# Mutations in a minibinder against a protein tyrosine phosphatase

Target, a protein tyrosine phosphatase: MTTPPPPPSQPSPSSPSSSPPPLPPPPPPPRSLPAQSLPQPLRTRGMSQLTSSLYIGNAVAANNRYLLATNHITTVINISVETINTFIENIQYVKVPVSDSPSARIGDFFDAVADYIHGVELRQGRTLVHCHAGISRSSTVCMAFLMKYHSLSLLDAHTWTRACRPVIRPNNGFWEQLILYEFKLFARNTVRMIDSPLGRIPDVYQKEYQLMLSL

Starting binder: MELSEEQREILKVIVLEFLEAARREAAETGDDSDYEDSNEFMIELLEAIESGEGISDEELEEAAEIFDSSKSPSRILRRLFRAFLRRVRR

Backbone model:
């Protein structure tokens, strides 16, 4: 598959949809959603900005029409099985059905979701990536995007994401998949798993665990 | 009550470990019904920690009841939470 296909403005007459299902194409440039008087900032309560065009959040924020409008969200990527979106007009929705389980294969979606986020940015749109709590699945996918398109190490992607949304914590199986993805991208690793009395954890949490364990 | 920044960070790690243990239990048994309300409380507590809101004595007591009644947290994690409570109480 080294030959570039023609740009798909539509499926070509000769190319039926027999490939693995792609993510939908990015939407056209957004129309303004109605502006209303804003509540106080909700960035720590459900939605946080990671880049000029990327937001991370929970399901409550993703179903908040007012919050989506005031942040000019044009695309919502739902990284969950269980969470239901209330569809809002002029917003493109993508569902990535991943459970918050250490054994869930979230890494299979890293490239596709990162490329979709980038495509939305190139069309001057804004993306919210969310899961149920905005803690594990959404943060994992956003960190993969930051590694791929902002050339951050895994360590730096985590440091950045946590600074923007301090509640984030990928589950330990997702950390293992992020470590593999960093090596795929950069042929090096900045994070490794270590042993603790509570199980294997990424070394980025070592000092916090030492503090807790000193109780 | 008012927690120091260090105490907030410790409680945050304890709550995140509770949620990780619950995820492991759900994956192992295939049944998450017994702790779904407990997890929602812990997620809300985490958001309160992060927003800088005060954590009430009632919230800490509810967390303690959740730790005692849930089967997912390890003995080590339960001991750490009890030690945390002793440290923050008068």
């Amino acid at each position: 598959m080294t030959t570039p296909p023609p740009p798909p403005s539509q499926p070509s007459p000769s190319s039926p949809s027999s490939s693995p299902p792609p993510l939908p194409p990015p939407p056209p440039p957004p129309r303004s959603l109605p502006a209303q008087s804003l509540p106080q900032p909700l960035r720590t309560r459900g939605m946080s900005q990671l880049t000029s065009s990327l937001y991370i959040g929970n399901a409550v924020a993703a179903n908040n029409r007012y919050l989506l409008a005031t942040n000019h969200i044009t695309t919502v990527i739902n990284i969950s099985v269980e969470t239901i979106n209330t569809f809002i007009e002029n917003i493109q929705y993508v569902k990535v059905p991943v459970s918050d389980s250490p054994s869930a294969r979230i890494g299979d979606f890293f490239d596709a979701v990162a490329d979709y986020i980038h495509g939305v940015e190139l069309r001057q749109g804004r993306t919210l990536v969310h899961c149920h709590a905005g803690i594990s699945r959404s943060s994992t996918v956003c960190m993969a995007f930051l590694m791929k398109y902002h050339s951050l190490s895994l360590l730096d992607a985590h440091t950045w994401t946590r600074a923007c949304r301090p509640v984030i914590r990928p589950n330990n199986g997702f950390w293992e998949q992020l470590i593999l993805y960093e090596f795929k991208l950069f042929a090096r690793n900045t994070v490794r798993m270590i042993d603790s009395p509570l199980g294997r954890i990424p070394d980025v949490y070592q000092k916090e665990y030492q503090l807790m364990l000193s109780l | 009550m008012e927690l120091s920044e260090e105490q907030r960070e410790i409680l945050k790690v304890i709550v995140l470990e509770f949620l990780e243990a619950a995820r492991r239990e759900a994956a192992e048994t295939g049944d998450d019904s017994d702790y779904e309300d407990s997890n929602e409380f812990m997620i809300e507590l985490l958001e309160a920690i992060e927003s800088g809101e005060g954590i009430s004595d009632e919230e800490l007591e509810e967390a303690a009841e959740i730790f005692d009644s849930s089967k997912s947290p390890s003995r080590i994690l339960r001991r750490l939470f009890r030690a945390f409570l002793r440290r923050v109480r008068r």

All structures and binding effects described here were computed, not measured.

1. The first mutant combined L16Y, E20A and R23K in binder helix 1, where L16 lay against target R169, E20 hydrogen-bonded to N172, and R23 paired with D100. Introducing these mutations raised the predicted affinity, and the mutant became the current lead. Y16 kept the R169 contact and added a hydrogen bond to the target's V167 backbone, while K23 preserved the salt bridge. The new bond may have helped offset the contacts lost at position 20.

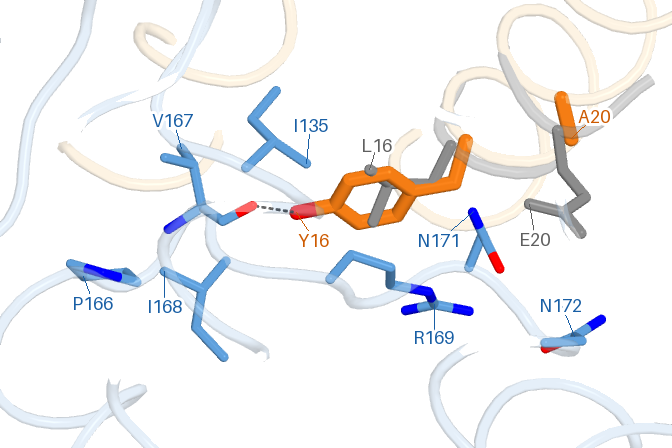
L16Y and E20A near target V167, R169 and N172, with old side chains gray, new ones orange and target residues blue. These views use one predicted model apiece and draw its polar contacts as dashes; the text follows the consensus of the predictions, so the two can differ.

2. I14M and Y16D changed residues touching target M212, V167 and R169, while E44I and S51Q changed helix 2 residues with little or no target contact. Predicted affinity declined sharply from the current lead. M14 still met M212, and D16 formed a salt bridge with R169 but lost the backbone bond. The added charge pair was probably a poor substitute for the ring.

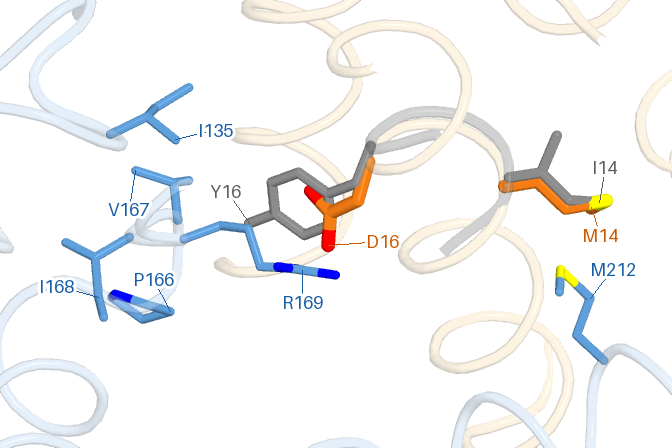
Y16D and I14M beside target V167, R169 and M212.

3. E6R, E9M, I10V and R87L altered residues facing the target's C-terminal stretch, at E208, L211, M212 and L215. With these mutations, the binder was predicted to rank alongside the current lead, which was retained. M9 and V10 preserved the packing, whereas R6 and L87 only grazed the target, suggesting that positions 6 and 87 mattered little.

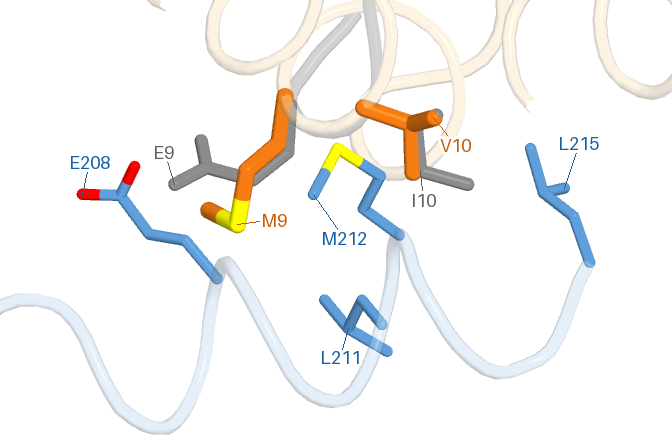
I10V and E9M with target E208, L211, M212 and L215.

4. E9R, K12E and E40K reversed charges, and F84I changed a residue brushing target L215. Binder E9 had touched E208 and L211, K12 had paired with E208 despite the nearby R162, and E40 had hydrogen-bonded to H132. Introducing the set lowered the predicted affinity. E12 gained a salt bridge to R162 and I84 settled against L215, but R9 scarcely reached L211 and K40 lost H132. Those losses plausibly outweighed the gains.

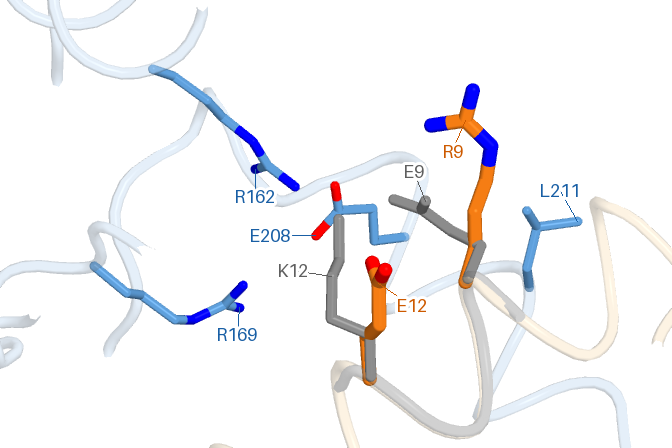
K12E and E9R near target R162, R169, E208 and L211.

5. I10S and V13A shrank helix 1 side chains resting on target M212 and its neighbors, and E47K changed a residue lightly touching R45 and R165. The computed affinity fell far below that of the current lead. S10 hydrogen-bonded to the target's L211 backbone but lost L215, and A13 lost Y209. Reduced hydrophobic burial was a likely cause, although a lysine at 47, amid target arginines, may also have contributed.

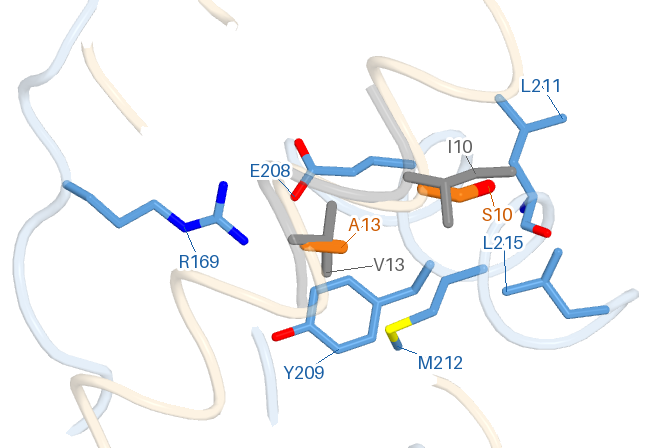
V13A and I10S facing target Y209, L211, M212 and L215.

6. E17V, E40K and R87L replaced residues that had, respectively, hydrogen-bonded to target Y209, hydrogen-bonded to H132 and rested on L215. The resulting binder was predicted to rank far below the current lead. V17 touched L198, Y209 and M212, but both hydrogen bonds were gone. Since R87L had been tolerated in mutant 3, the glutamate replacements were the likelier causes.

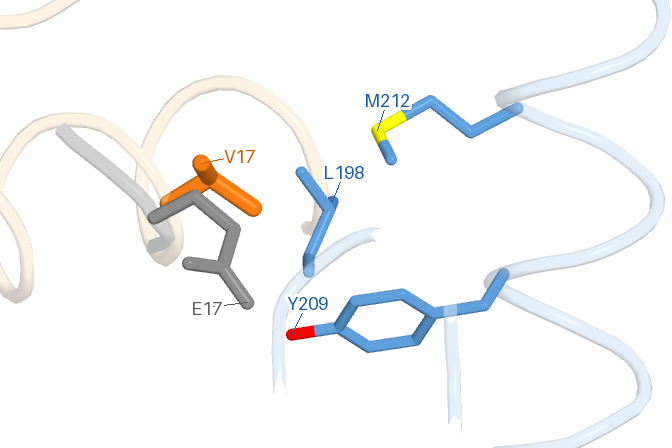
E17V among target L198, Y209 and M212.

7. E9D shortened the side chain touching target E208 and L211, E40Y replaced the partner of H132, and F84Q changed a marginal contact with L215. Introducing them greatly lowered the predicted affinity. Neither D9 nor Y40 held a steady contact. Every mutant lacking E40 had now fared poorly, which suggested that its hydrogen bond mattered, though it was never removed alone.

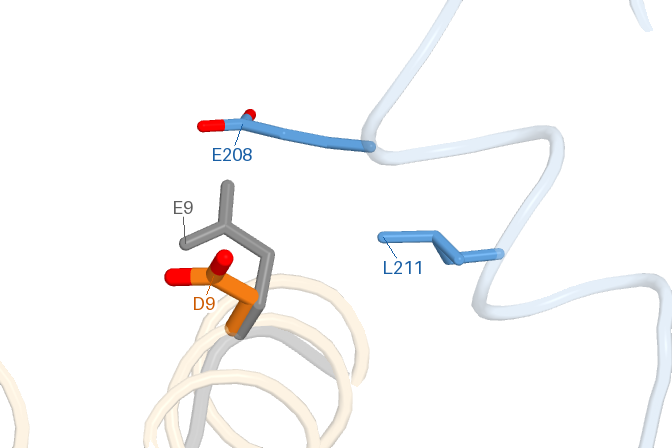
E9D beside target E208 and L211.

8. E6S, L46M, E50Y and E53Y came next. Binder E6 had touched target L211, L46 had grazed I135 and V167, E50 had paired with R162 while covering P166 and V167, and E53 had brushed R45. Predicted affinity showed no real departure from the current lead, which stayed. M46 met I135, Y50 lay on P166 and Y53 reached L42, perhaps balancing the loss of the R162 salt bridge and of Y16's backbone bond.

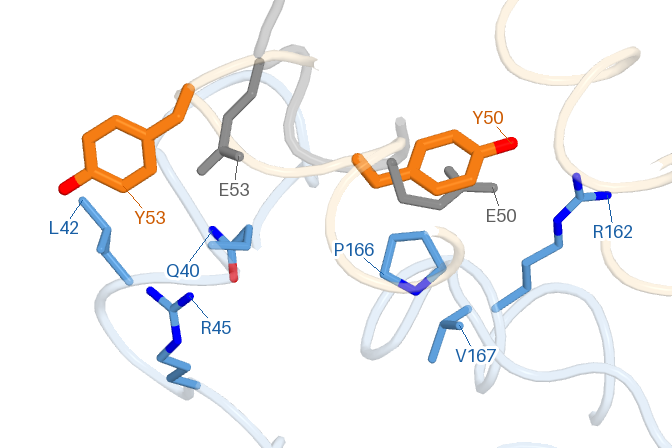
E50Y and E53Y near target L42, R45, R162 and P166.

9. E9I and E50A removed acids beside target E208 and R162, I43Y enlarged a helix 2 residue on A133 and I135, and S51N changed one grazing R45. With these mutations, the binder was predicted to outrank the current lead, and it took that place. I9 kept its packing without repelling E208, Y43 extended to H132, and A50 still covered P166 and V167. Binder E47 also paired with R165, though Y16 lost its backbone bond. Relieved repulsion and broader packing may both have helped.

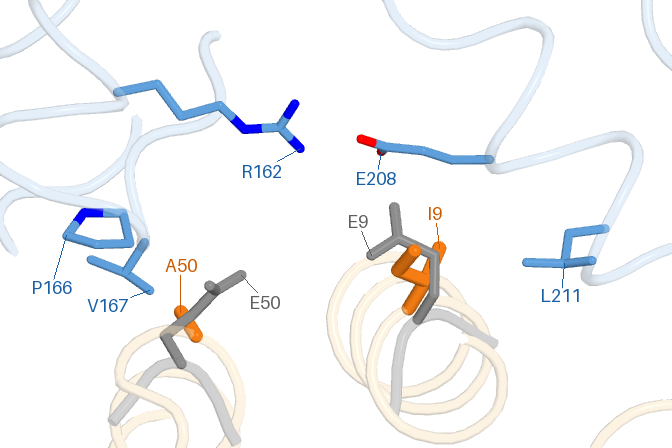
E50A and E9I with target R162, P166, V167, E208 and L211.

10. E2D and S72A changed loop residues without steady target contacts, and I10V trimmed the side chain against target L211, M212 and L215. Introducing them left the predicted affinity about the same, so the current lead stood. V10 kept those partners, as in mutant 3, suggesting that valine was large enough here.

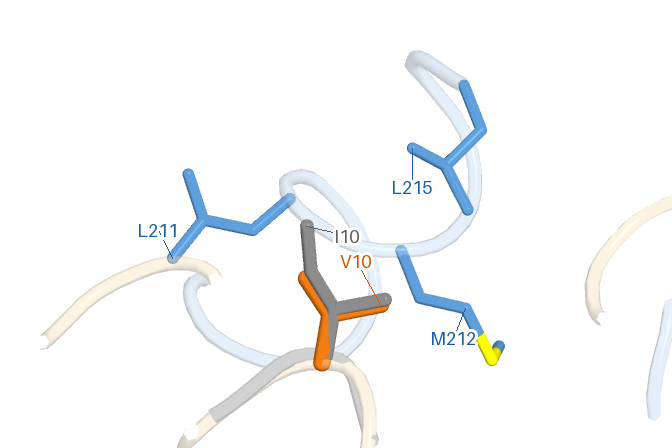
I10V against target L211, M212 and L215.

11. E6K and I10L altered contacts around target L211, A21Q changed a residue without steady contact, and L46A shortened one resting on V167. The computed affinity declined from the current lead. K6 and L10 kept their partners and Q21 brushed L198, but A46 hardly reached V167, and binder E17 lost packing against Y209. Looser packing was a possible cause, although no mutation could be singled out.

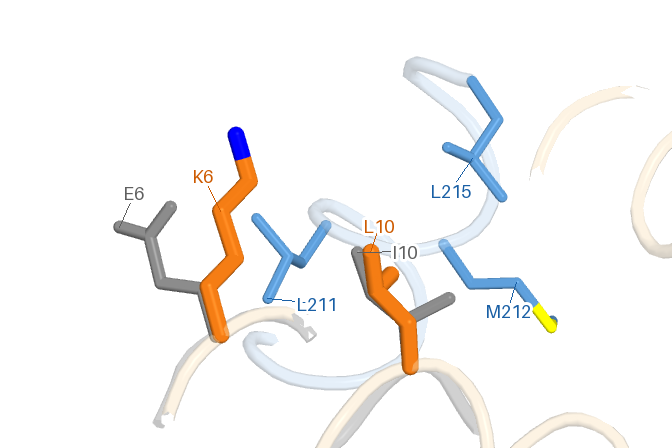
I10L and E6K beside target L211, M212 and L215.

12. E6K, still at the L211 contact, was paired with I76L and L80Y in helix 4, where I76 grazed target P197 and L198, and L80 lay on M212 and L213. This binder was predicted to rank level with the current lead and was not adopted. L76 sat more firmly and Y80 kept the same partners, so extra packing here apparently offered little. The result also made E6K a less likely cause of the preceding decline.

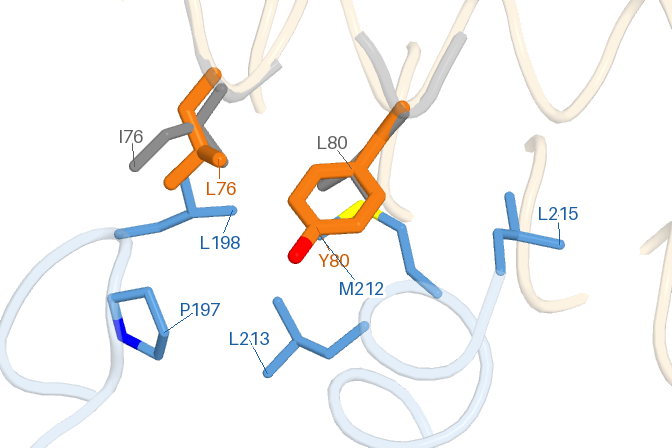
L80Y and I76L near target P197, L198, M212 and L213.

13. Y16L, Y43I and A50E restored starting residues at positions touching target R169, the H132–I135 loop, and P166 and V167. Introducing these reversions lowered the predicted affinity. L16 and E50 kept the same partners, but I43 lost H132 and I135. The contacts thus pointed toward the reach of Y43, without isolating it.

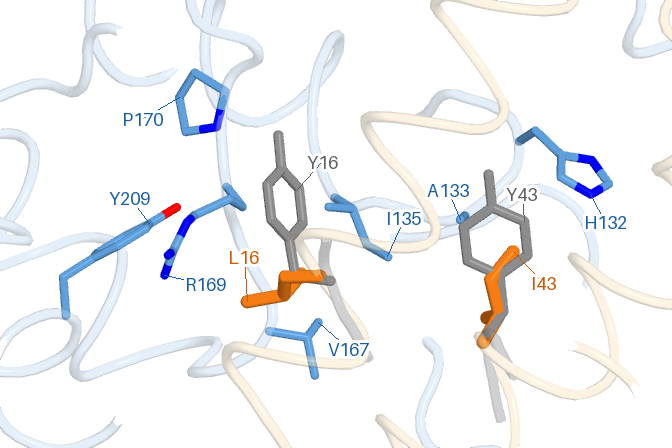
Y43I and Y16L with target H132, A133, I135 and R169.

14. I10T and A83L changed residues touching target L215, and E47Q neutralized one that paired with R165 and touched R45 and V167. Predicted affinity stayed near that of the current lead, which was kept. T10 held M212 and L215, L83 stayed on L215, and Q47 retained only V167. The salt bridge therefore seemed dispensable, and threonine's methyl group may have preserved packing that serine could not.

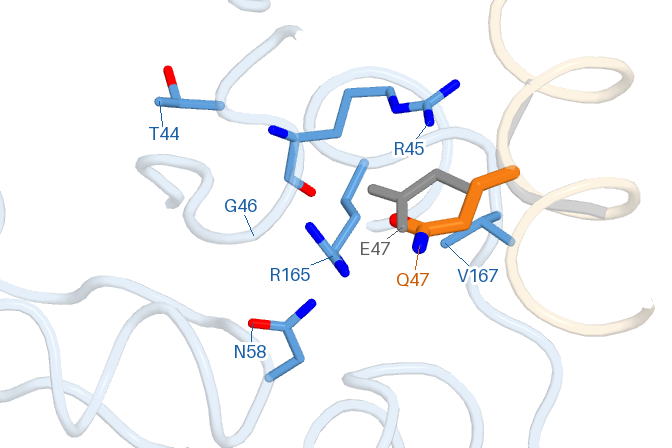
E47Q among target R45, R165 and V167.

15. Y16H, A50G and L80S reduced side chains lying on target R169, on P166 and V167, and on M212 and L213, respectively. With them, the binder was predicted to rank alongside the current lead, which remained in place. H16 touched I135 and R169 and hydrogen-bonded to the V167 backbone, while G50 and S80 made less contact. Another polar ring could apparently stand in for tyrosine.

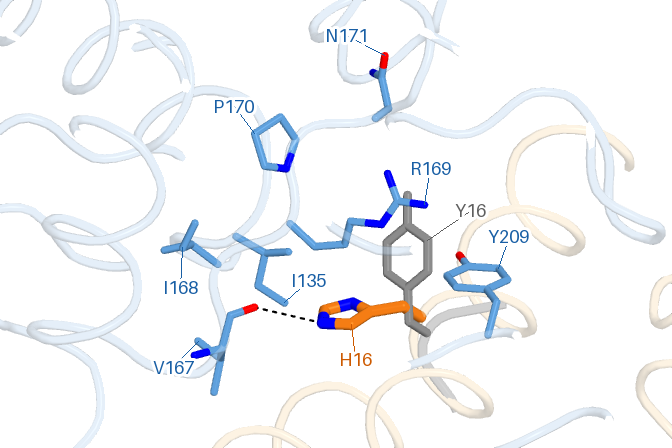
Y16H beside target I135, V167 and R169.

The best design overall was mutant 9, which carried E9I, L16Y, E20A, R23K, I43Y, E50A and S51N. It was predicted to bind better than the starting design, with a confidently modelled interface.

Final binder: MELSEEQRIILKVIVYEFLAAAKREAAETGDDSDYEDSNEFMYELLEAIANGEGISDEELEEAAEIFDSSKSPSRILRRLFRAFLRRVRR

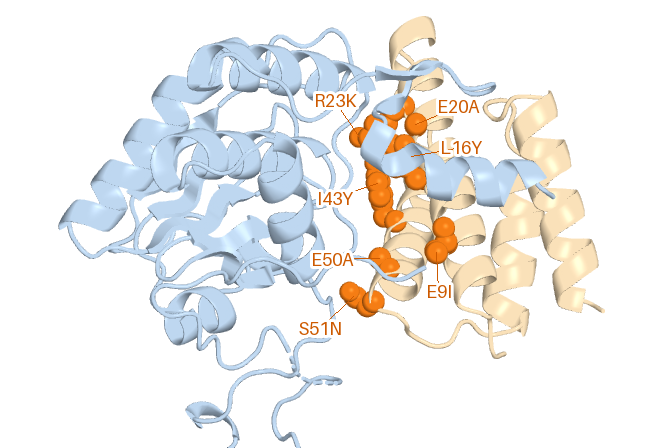
The final complex, with the target pale blue, the binder pale orange and side chains that differ from the start shown as orange spheres.

The predictions favored a hydrophobic helix 1 face against the target's C-terminal stretch: isoleucine at binder position 9, a β-branched residue at 10, and V13 and I14 against M212. They also favored tyrosine or histidine at 16 beside target R169, and glutamates at 17 and 40 to hydrogen-bond with Y209 and H132. Binder K23 maintained the pairing with target D100. On helix 2, the preferred combination was tyrosine at 43 across the target's H132–I135 loop, leucine or methionine at 46, and a small residue at 50 over P166 and V167. Binder positions 6, 76, 80, 83 and 87 were comparatively tolerant.

Because mutations came in groups, these preferences remained inferences. The predictions argued against replacing E17 or E40, shrinking positions 10 and 13 together, trimming 46 to alanine, and placing aspartate at 9 or 16 or lysine at 47. New salt bridges did not rescue mutants that had lost packing or hydrogen bonds.